User: The target is an archaeal SET domain-containing protein-lysine N-methyltransferase.

Target sequence: MSMNVIVKKSGIERKGVFAKKDFKEGEVVIIWKPKKIVSKKERKKLPKDEQNHTAPTGDGRYIVMGVPERYVNHSCNPNTYAKNNSSIALNNIRKGEEITCDYSISGIDDWTMKCLCGSKNCRKKVYGNFFKLPKRLQKKYVPYLKDWFKEKFKNKLKEQK

Starting minibinder: QPPNSFLAQMFYGVPKNAEDFARNLMKSSGISEKEFEKLKKKYAGDDEALQEAALEKVKKKLQ

Backbone model:
């Protein structure tokens, strides 16, 4: 699991995930799995870093997000996309490159964040809503959308012309 | 940073319980429903054991 990627510093105060080997387009880079599911009481007993990587399940418990995926950063020029509980290479990835994804793909949420990814086409402001992306980028990303998202929004996706 | 709820949904979906998590994990890894039902019967009443068994099956399949 960890033989193909490594978690290390990505900038001053955060971690990132980096390739330990070359990946070809379409290759599985990371398989996502939660570390565990814990009660609210158990969550409070976790180390602080673990607590900071939990999310509610909707039944009163919490998912502890797994490593390395909890450290995958956003890029406006990503090299992976989400499929089958995995990060899949969007293109060839060289050993040493940071593994990134575009958080807006298959997103339908109202959060926003400032982006300093440094890519030539950095959007500076990233939305959790796919449909707030420029239409050119929406069209580019259609093949990489999750199946549930494509089905739910099939009519809206057809309007992208 | 995005909320953890968004990231967890992006990575794992929204599992309702340990059985749902295990079924979805095995299914997405190409492991048959018949294989899942065997684990469900074997670990009936032990949610943590079911989850761990599902993860181990996926790990072995990817070797």
């Amino acid at each position: 699991m960890s033989m193909n990627v490594i978690v290390k510093k990505s900038g001053i105060e955060r971690k990132g995930v980096f390739a330990k080997k070359d990946f070809k387009e379409g290759e599985v880079v990371i398989i996502w799995k939660p570390k565990k599911i814990v009660s609210k009481k158990e969550r409070k007993k976790l180390p602080k870093d673990e607590q900071n990587h939990t999310a509610p399940t909707g039944d009163g418990r919490y998912i502890v997000m797994g490593v390395p995926e909890r450290y995958v950063n956003h890029s406006c020029n990503p090299n992976t996309y989400a499929k089958n509980n995995s990060s899949i290479a969007l293109n060839n990835i060289r050993k040493g490159e940071e593994i990134t994804c575009d958080y807006s793909i298959s997103g339908i949420d109202d959060w926003t964040m400032k982006c300093l990814c440094g890519s030539k086409n950095c959007r500076k402001k990233v939305y959790g809503n796919f449909f707030k992306l420029p239409k050119r980028l929406q069209k580019k990303y259609v093949p990489y959308l999750k199946d549930w998202f494509k089905e739910k929004f099939k009519n809206k996706l057809k309007e992208q012309k | 940073q995005p909320p953890n709820s968004f990231l967890a949904q992006m990575f794992y979906g929204v599992p309702k319980n340990a059985e749902d998590f295990a079924r979805n994990l095995m299914k997405s890894s190409g492991i048959s429903e018949k294989e899942f039902e065997k684990l469900k019967k074997k670990y009936a009443g032990d949610d943590e054991a079911l989850q761990e068994a599902a993860l181990e099956k996926v790990k072995k399949k990817l070797q």

Advisor: All structures and effects described here are computed predictions, and real binding may differ.

User: Could F6Y cost the binder some of its grip on the target?

Advisor: No, the predicted grip stays about as before. F6, in the binder's first helix, lies against the target's Y103, G107, D109 and W111. Tyrosine keeps most of that, reaches G128 and hydrogen-bonds to the Y103 backbone, but to no clear benefit. The starting design remains the parent, the design each candidate is built on and compared with.

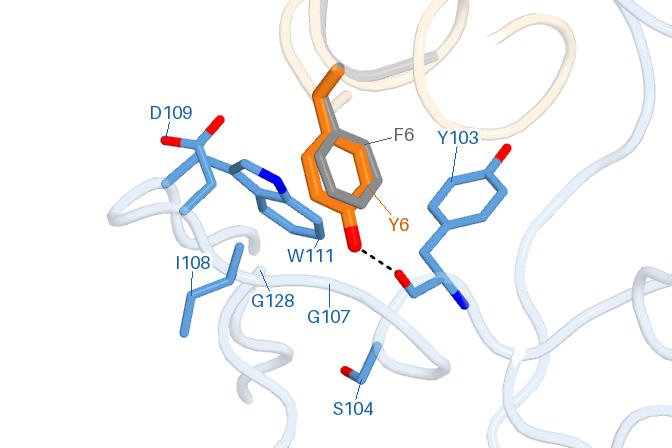
F6Y, with the old side chain in gray, the new one in orange, and target residues including Y103, D109 and W111 in blue. Dashes in these pictures mark polar contacts in a single prediction; the text goes by what most predictions agree on, which may be fewer bonds.

User: With N4V, is binding to the target tightened or loosened?

Advisor: Seemingly neither, though the prediction is doubtful. N4, in the first helix, hydrogen-bonds to the backbone of the target's N52 and T54 and touches A55 and M65. Valine's side chain cannot make such bonds, but this candidate has no reliable placement, so its contacts are unknown. N4 stays.

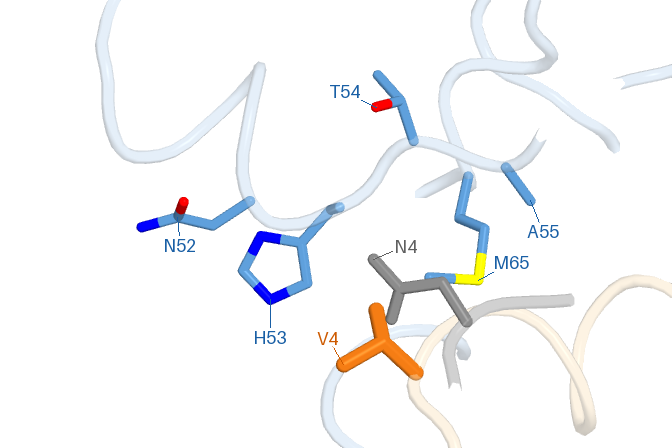
N4V, overlaid on the parent's pose, near the target's N52, T54 and M65.

User: Does L7F reduce binding to the target?

Advisor: No, it increases predicted binding greatly. L7, also in the first helix, touches only the target's Y103, whereas phenylalanine reaches H53 and M65 too. The larger ring probably fills space that leucine leaves open.

The binder also shifts. Its A8 meets the target's A55, its A18 meets D59, and its F11 backbone hydrogen-bonds to K146, while N4 loses its hold on N52 and T54. This candidate becomes the parent.

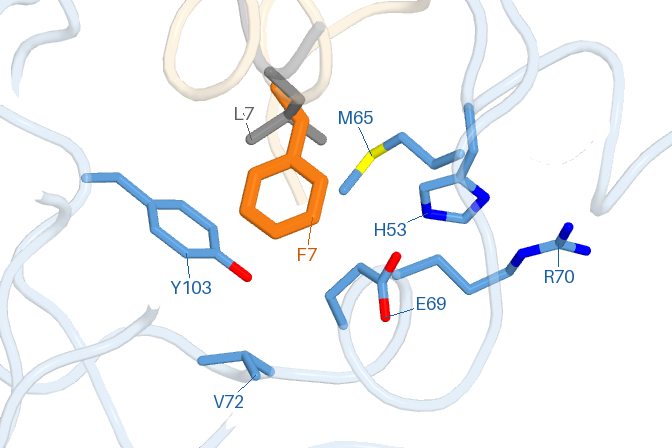
L7F among the target's H53, M65 and Y103.

User: Could F6W weaken the binder's grip?

Advisor: No, the modelled grip is much the same. In the shifted parent, F6 rests only on the target's W111. Tryptophan extends to G107 and D109, and the binder's Q1 gains a backbone hydrogen bond with the target's T112. As with tyrosine, the additions bring no clear gain, suggesting that any of these rings covers W111 adequately. F6 is kept.

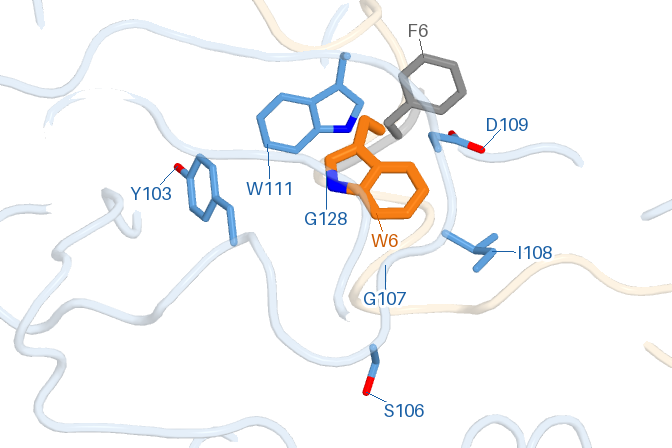
F6W beside the target's G107, D109 and W111.

User: With Y12I, is binding tightened or loosened?

Advisor: Loosened sharply, by the look of the prediction. Y12, at the end of the first helix, lies against the target's P34 and I63. With isoleucine, the binder's position becomes uncertain. Isoleucine is hydrophobic but short and branched, so this patch may need the reach and flat face of a ring. The parent keeps Y12.

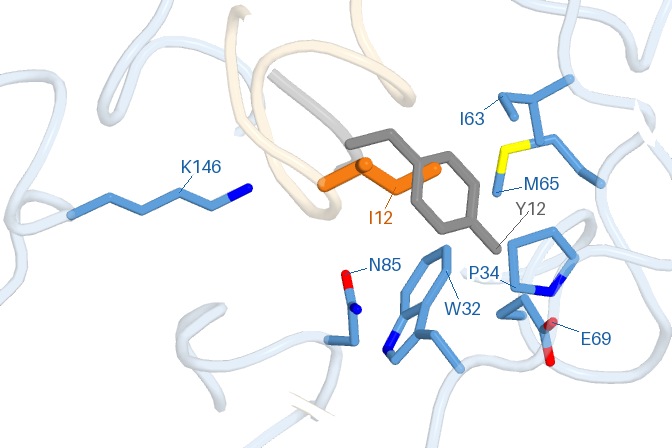
Y12I near the target's W32, P34 and I63.

User: Does N17Q reduce binding?

Advisor: Yes, predicted binding falls steeply. N17, in the loop after the first helix, only grazes the target's T57 and G58, and the glutamine candidate settles into no dependable arrangement. So faint a contact does not explain the loss. Asparagine often caps the start of a helix, and might do so here for the binder's second helix. It stays.

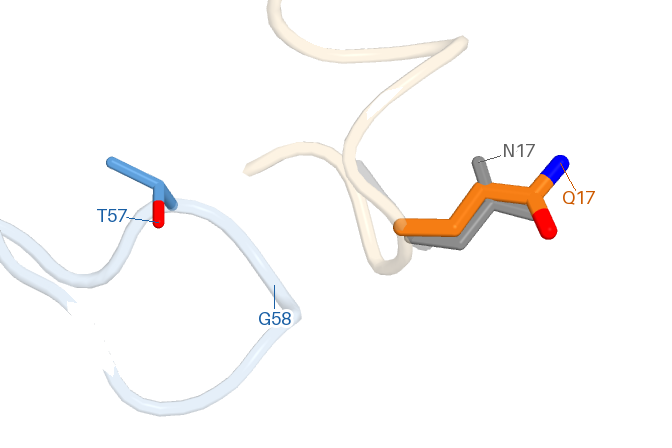
N17Q, overlaid on the parent's pose, beside the target's T57 and G58.

User: Could E48D cost the binder some of its grip?

Advisor: No, the grip is expected to stay about level. E48, in the fourth helix, rests against the target's R61. The shorter aspartate keeps that contact and forms a salt bridge with it, but also comes close to the target's negatively charged D59. Attraction and repulsion may cancel. The parent is unchanged.

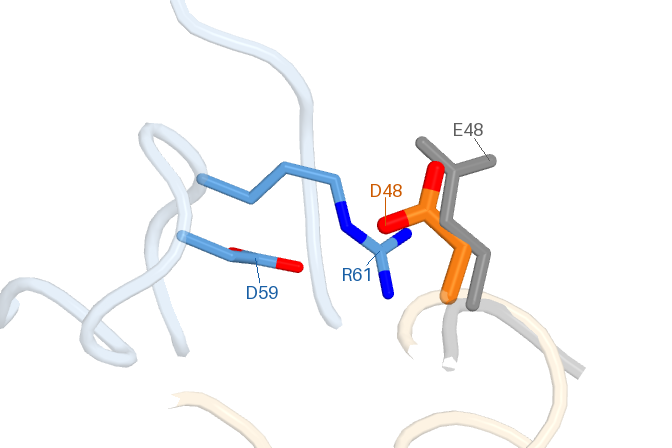
E48D with the target's D59 and R61.

User: With F21M, does binding tighten or loosen?

Advisor: It loosens a great deal in the prediction. F21, in the second helix, sits against T57 and I63 in the target's strands. The methionine candidate cannot be placed with any certainty. A flexible chain probably covers this surface less well than a broad, rigid ring. F21 is retained.

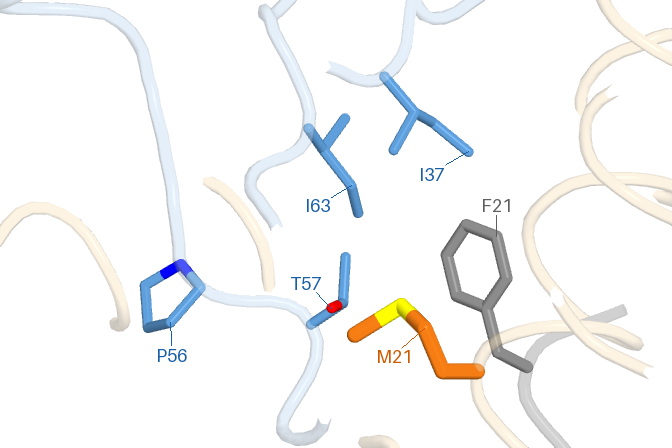
F21M near the target's P56, T57 and I63.

User: Does S28A reduce binding to the target?

Advisor: Yes, the computed drop is large. S28, in the second helix, touches the target's N84 and makes a backbone-to-backbone hydrogen bond with N85. Alanine could in principle keep that bond, yet the complex becomes ill-defined. The hydroxyl may help hold the local geometry, though the contacts leave the cause open. The mutation is dropped.

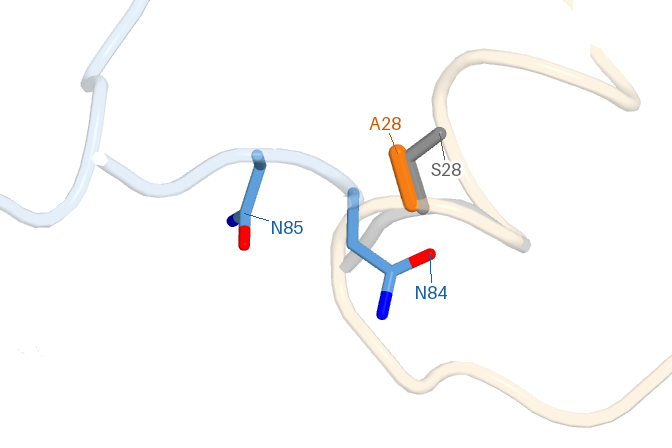
S28A, overlaid on the parent's pose, next to the target's N84 and N85.

User: Could F11Y loosen the binder's hold?

Advisor: Yes, the predicted hold is far weaker. F11, in the first helix, lies against the target's W32, with its backbone hydrogen-bonded to K146. With tyrosine, no trustworthy binding arrangement emerges. The only addition is a hydroxyl, which may be crowded here, or buried without a partner. The parent keeps F11.

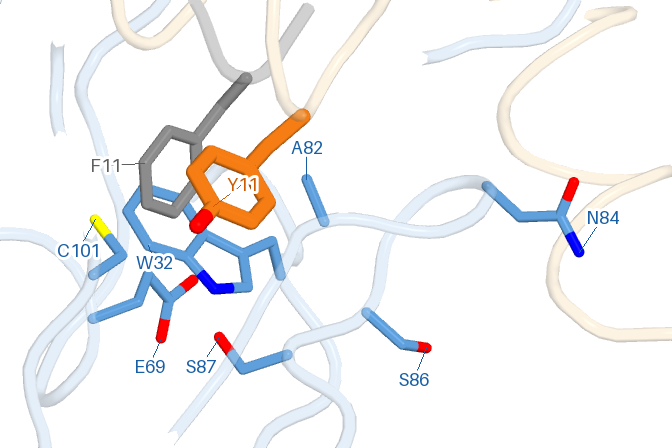
F11Y near the target's W32, E69 and N84.

User: With P15E, is binding tightened or loosened?

Advisor: Loosened, going by the prediction. P15, in the loop between the first two helices, rests on the target's T57, while glutamate merely brushes T57 and G58. The mutation likely gives up both a compact nonpolar contact and the stiffness proline lends a loop. P15 stays.

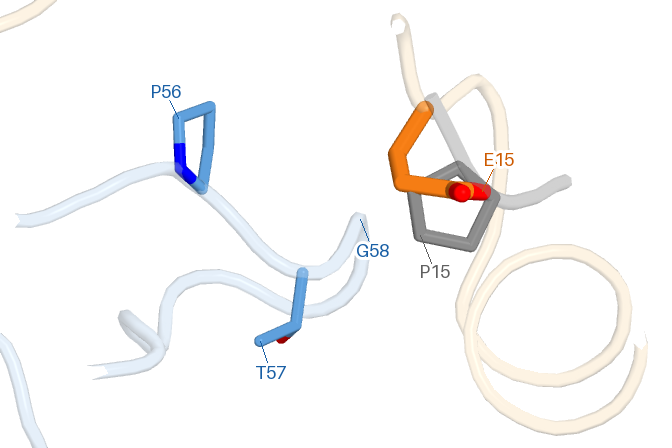
P15E beside the target's P56, T57 and G58.

User: Does E52R reduce binding?

Advisor: No, it increases predicted binding. E52, in the fourth helix, forms a salt bridge with the target's R61. Arginine gives that up and hydrogen-bonds to the backbone of the target's I37, a job suited to its long reach and donor-rich tip.

Elsewhere, the binder's Q9 gains a hydrogen bond to the target's D109, and its D47 comes near the like-charged D59. The new bonds apparently outweigh the costs, and this candidate becomes the parent, carrying L7F+E52R.

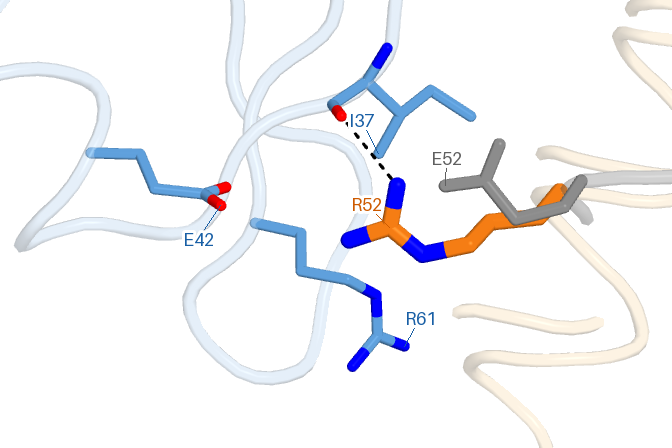
E52R with the target's I37, E42 and R61.

User: Could E48L cost the binder some of its grip?

Advisor: Yes, the modelled grip loosens severely. E48 still rests against the target's R61, and with leucine there the binder finds no convincing position. Since aspartate is tolerated in the previous parent, the spot seems to want an acidic, or at least polar, neighbor for that arginine. E48 is kept.

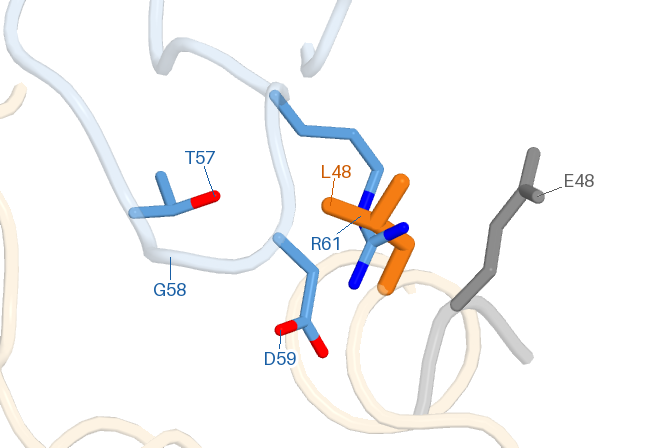
E48L, overlaid on the parent's pose, near the target's D59 and R61.

User: With L62K, is binding tightened or loosened?

Advisor: Much loosened, as predicted here. L62, at the end of the fourth helix, lies against the target's I31 and K33, whereas lysine makes no lasting contact. It probably forfeits a hydrophobic fit while bringing positive charge toward K33.

The binder's E48 gains a salt bridge with the target's R61, and its K59 and K61 gain backbone hydrogen bonds to K33, but its Q9 loses the bond to D109. The gains do not make up the difference, and L62 stays.

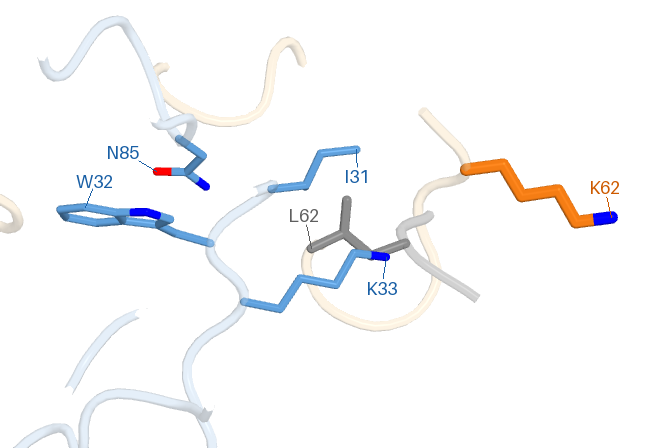
L62K near the target's I31, W32 and K33.

User: Does L55H reduce binding to the target?

Advisor: Yes, it is expected to reduce it heavily. L55, in the fourth helix, nestles against the target's P34, K36 and I37. With histidine, how the binder sits is unresolved. A polar ring is likely a poor match for a surface of proline, isoleucine and lysine's carbon chain. The parent keeps L55.

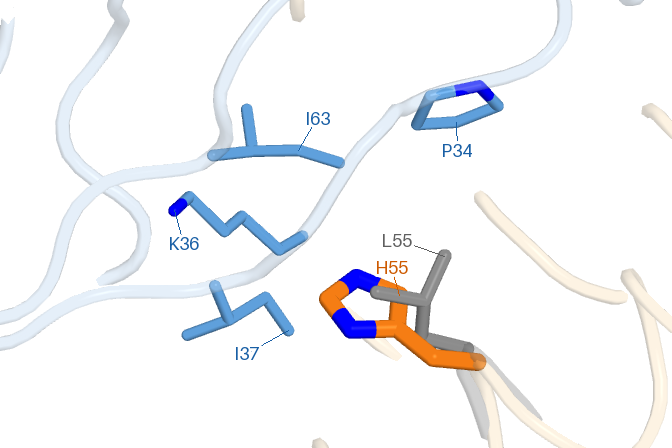
L55H, overlaid on the parent's pose, by the target's P34, K36 and I37.

User: Could A8Y weaken the binder's grip?

Advisor: Yes, the predicted grip weakens greatly. A8, in the first helix, fits against the target's T54, A55 and M65, and the tyrosine candidate has no reliable fit. Where a methyl group already touches the target, a large ring probably has no room. A8 stays.

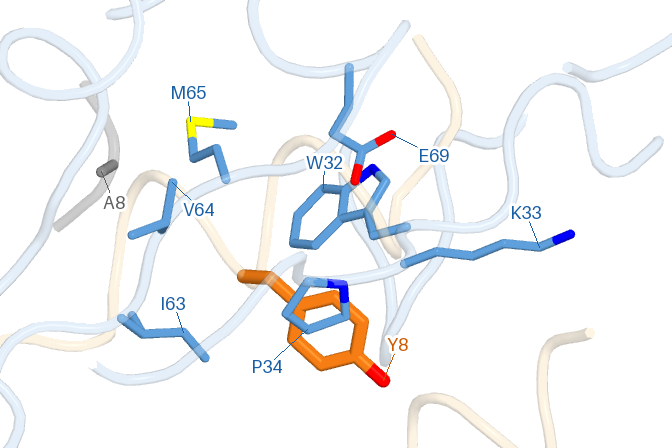
A8Y, overlaid on the parent's pose, near the target's P34, I63 and M65.

User: Which design comes out best overall?

Advisor: The one carrying L7F+E52R. It is predicted to bind far better than the starting design, with a confidently modelled interface.

Final sequence: QPPNSFFAQMFYGVPKNAEDFARNLMKSSGISEKEFEKLKKKYAGDDEALQRAALEKVKKKLQ

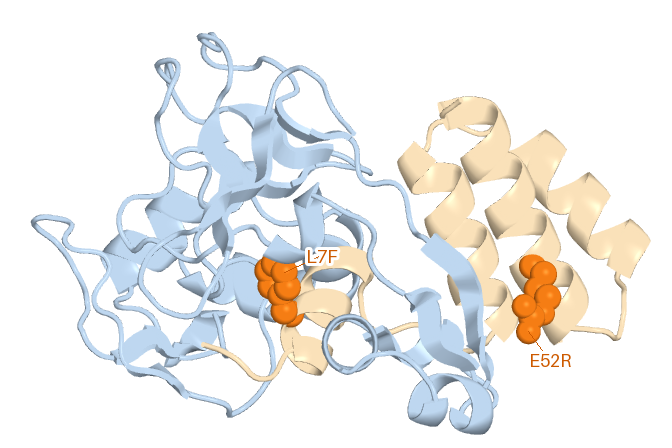
The whole final complex, with the target in pale blue, the binder in pale orange, and the side chains that differ from the start as orange spheres.

User: What does this target want from a binder?

Advisor: The predictions favor a first helix rich in aromatic rings: F7 against the target's M65 and Y103, F11 against W32, and Y12 against P34 and I63. Binder position 6, by the target's W111, accepts any of the three rings tried, while position 8 seems to need a small side chain.

In the next loop and helix, they favor keeping P15 and F21 against the target's T57 and S28 by N84 and N85, along with N17, whose role is unclear. In the fourth helix, they favor leucines at 55 and 62 against the target's stretch from I31 to I37, an acidic residue at 48 beside R61, and arginine at 52 reaching the I37 backbone.

They argue against bulk at 8, a hydroxyl on the ring at 11, losing the rings at 12 or 21, a greasy side chain at 48, and polar or charged replacements at 15, 55 or 62. Extra contacts alone do not guarantee stronger predicted binding.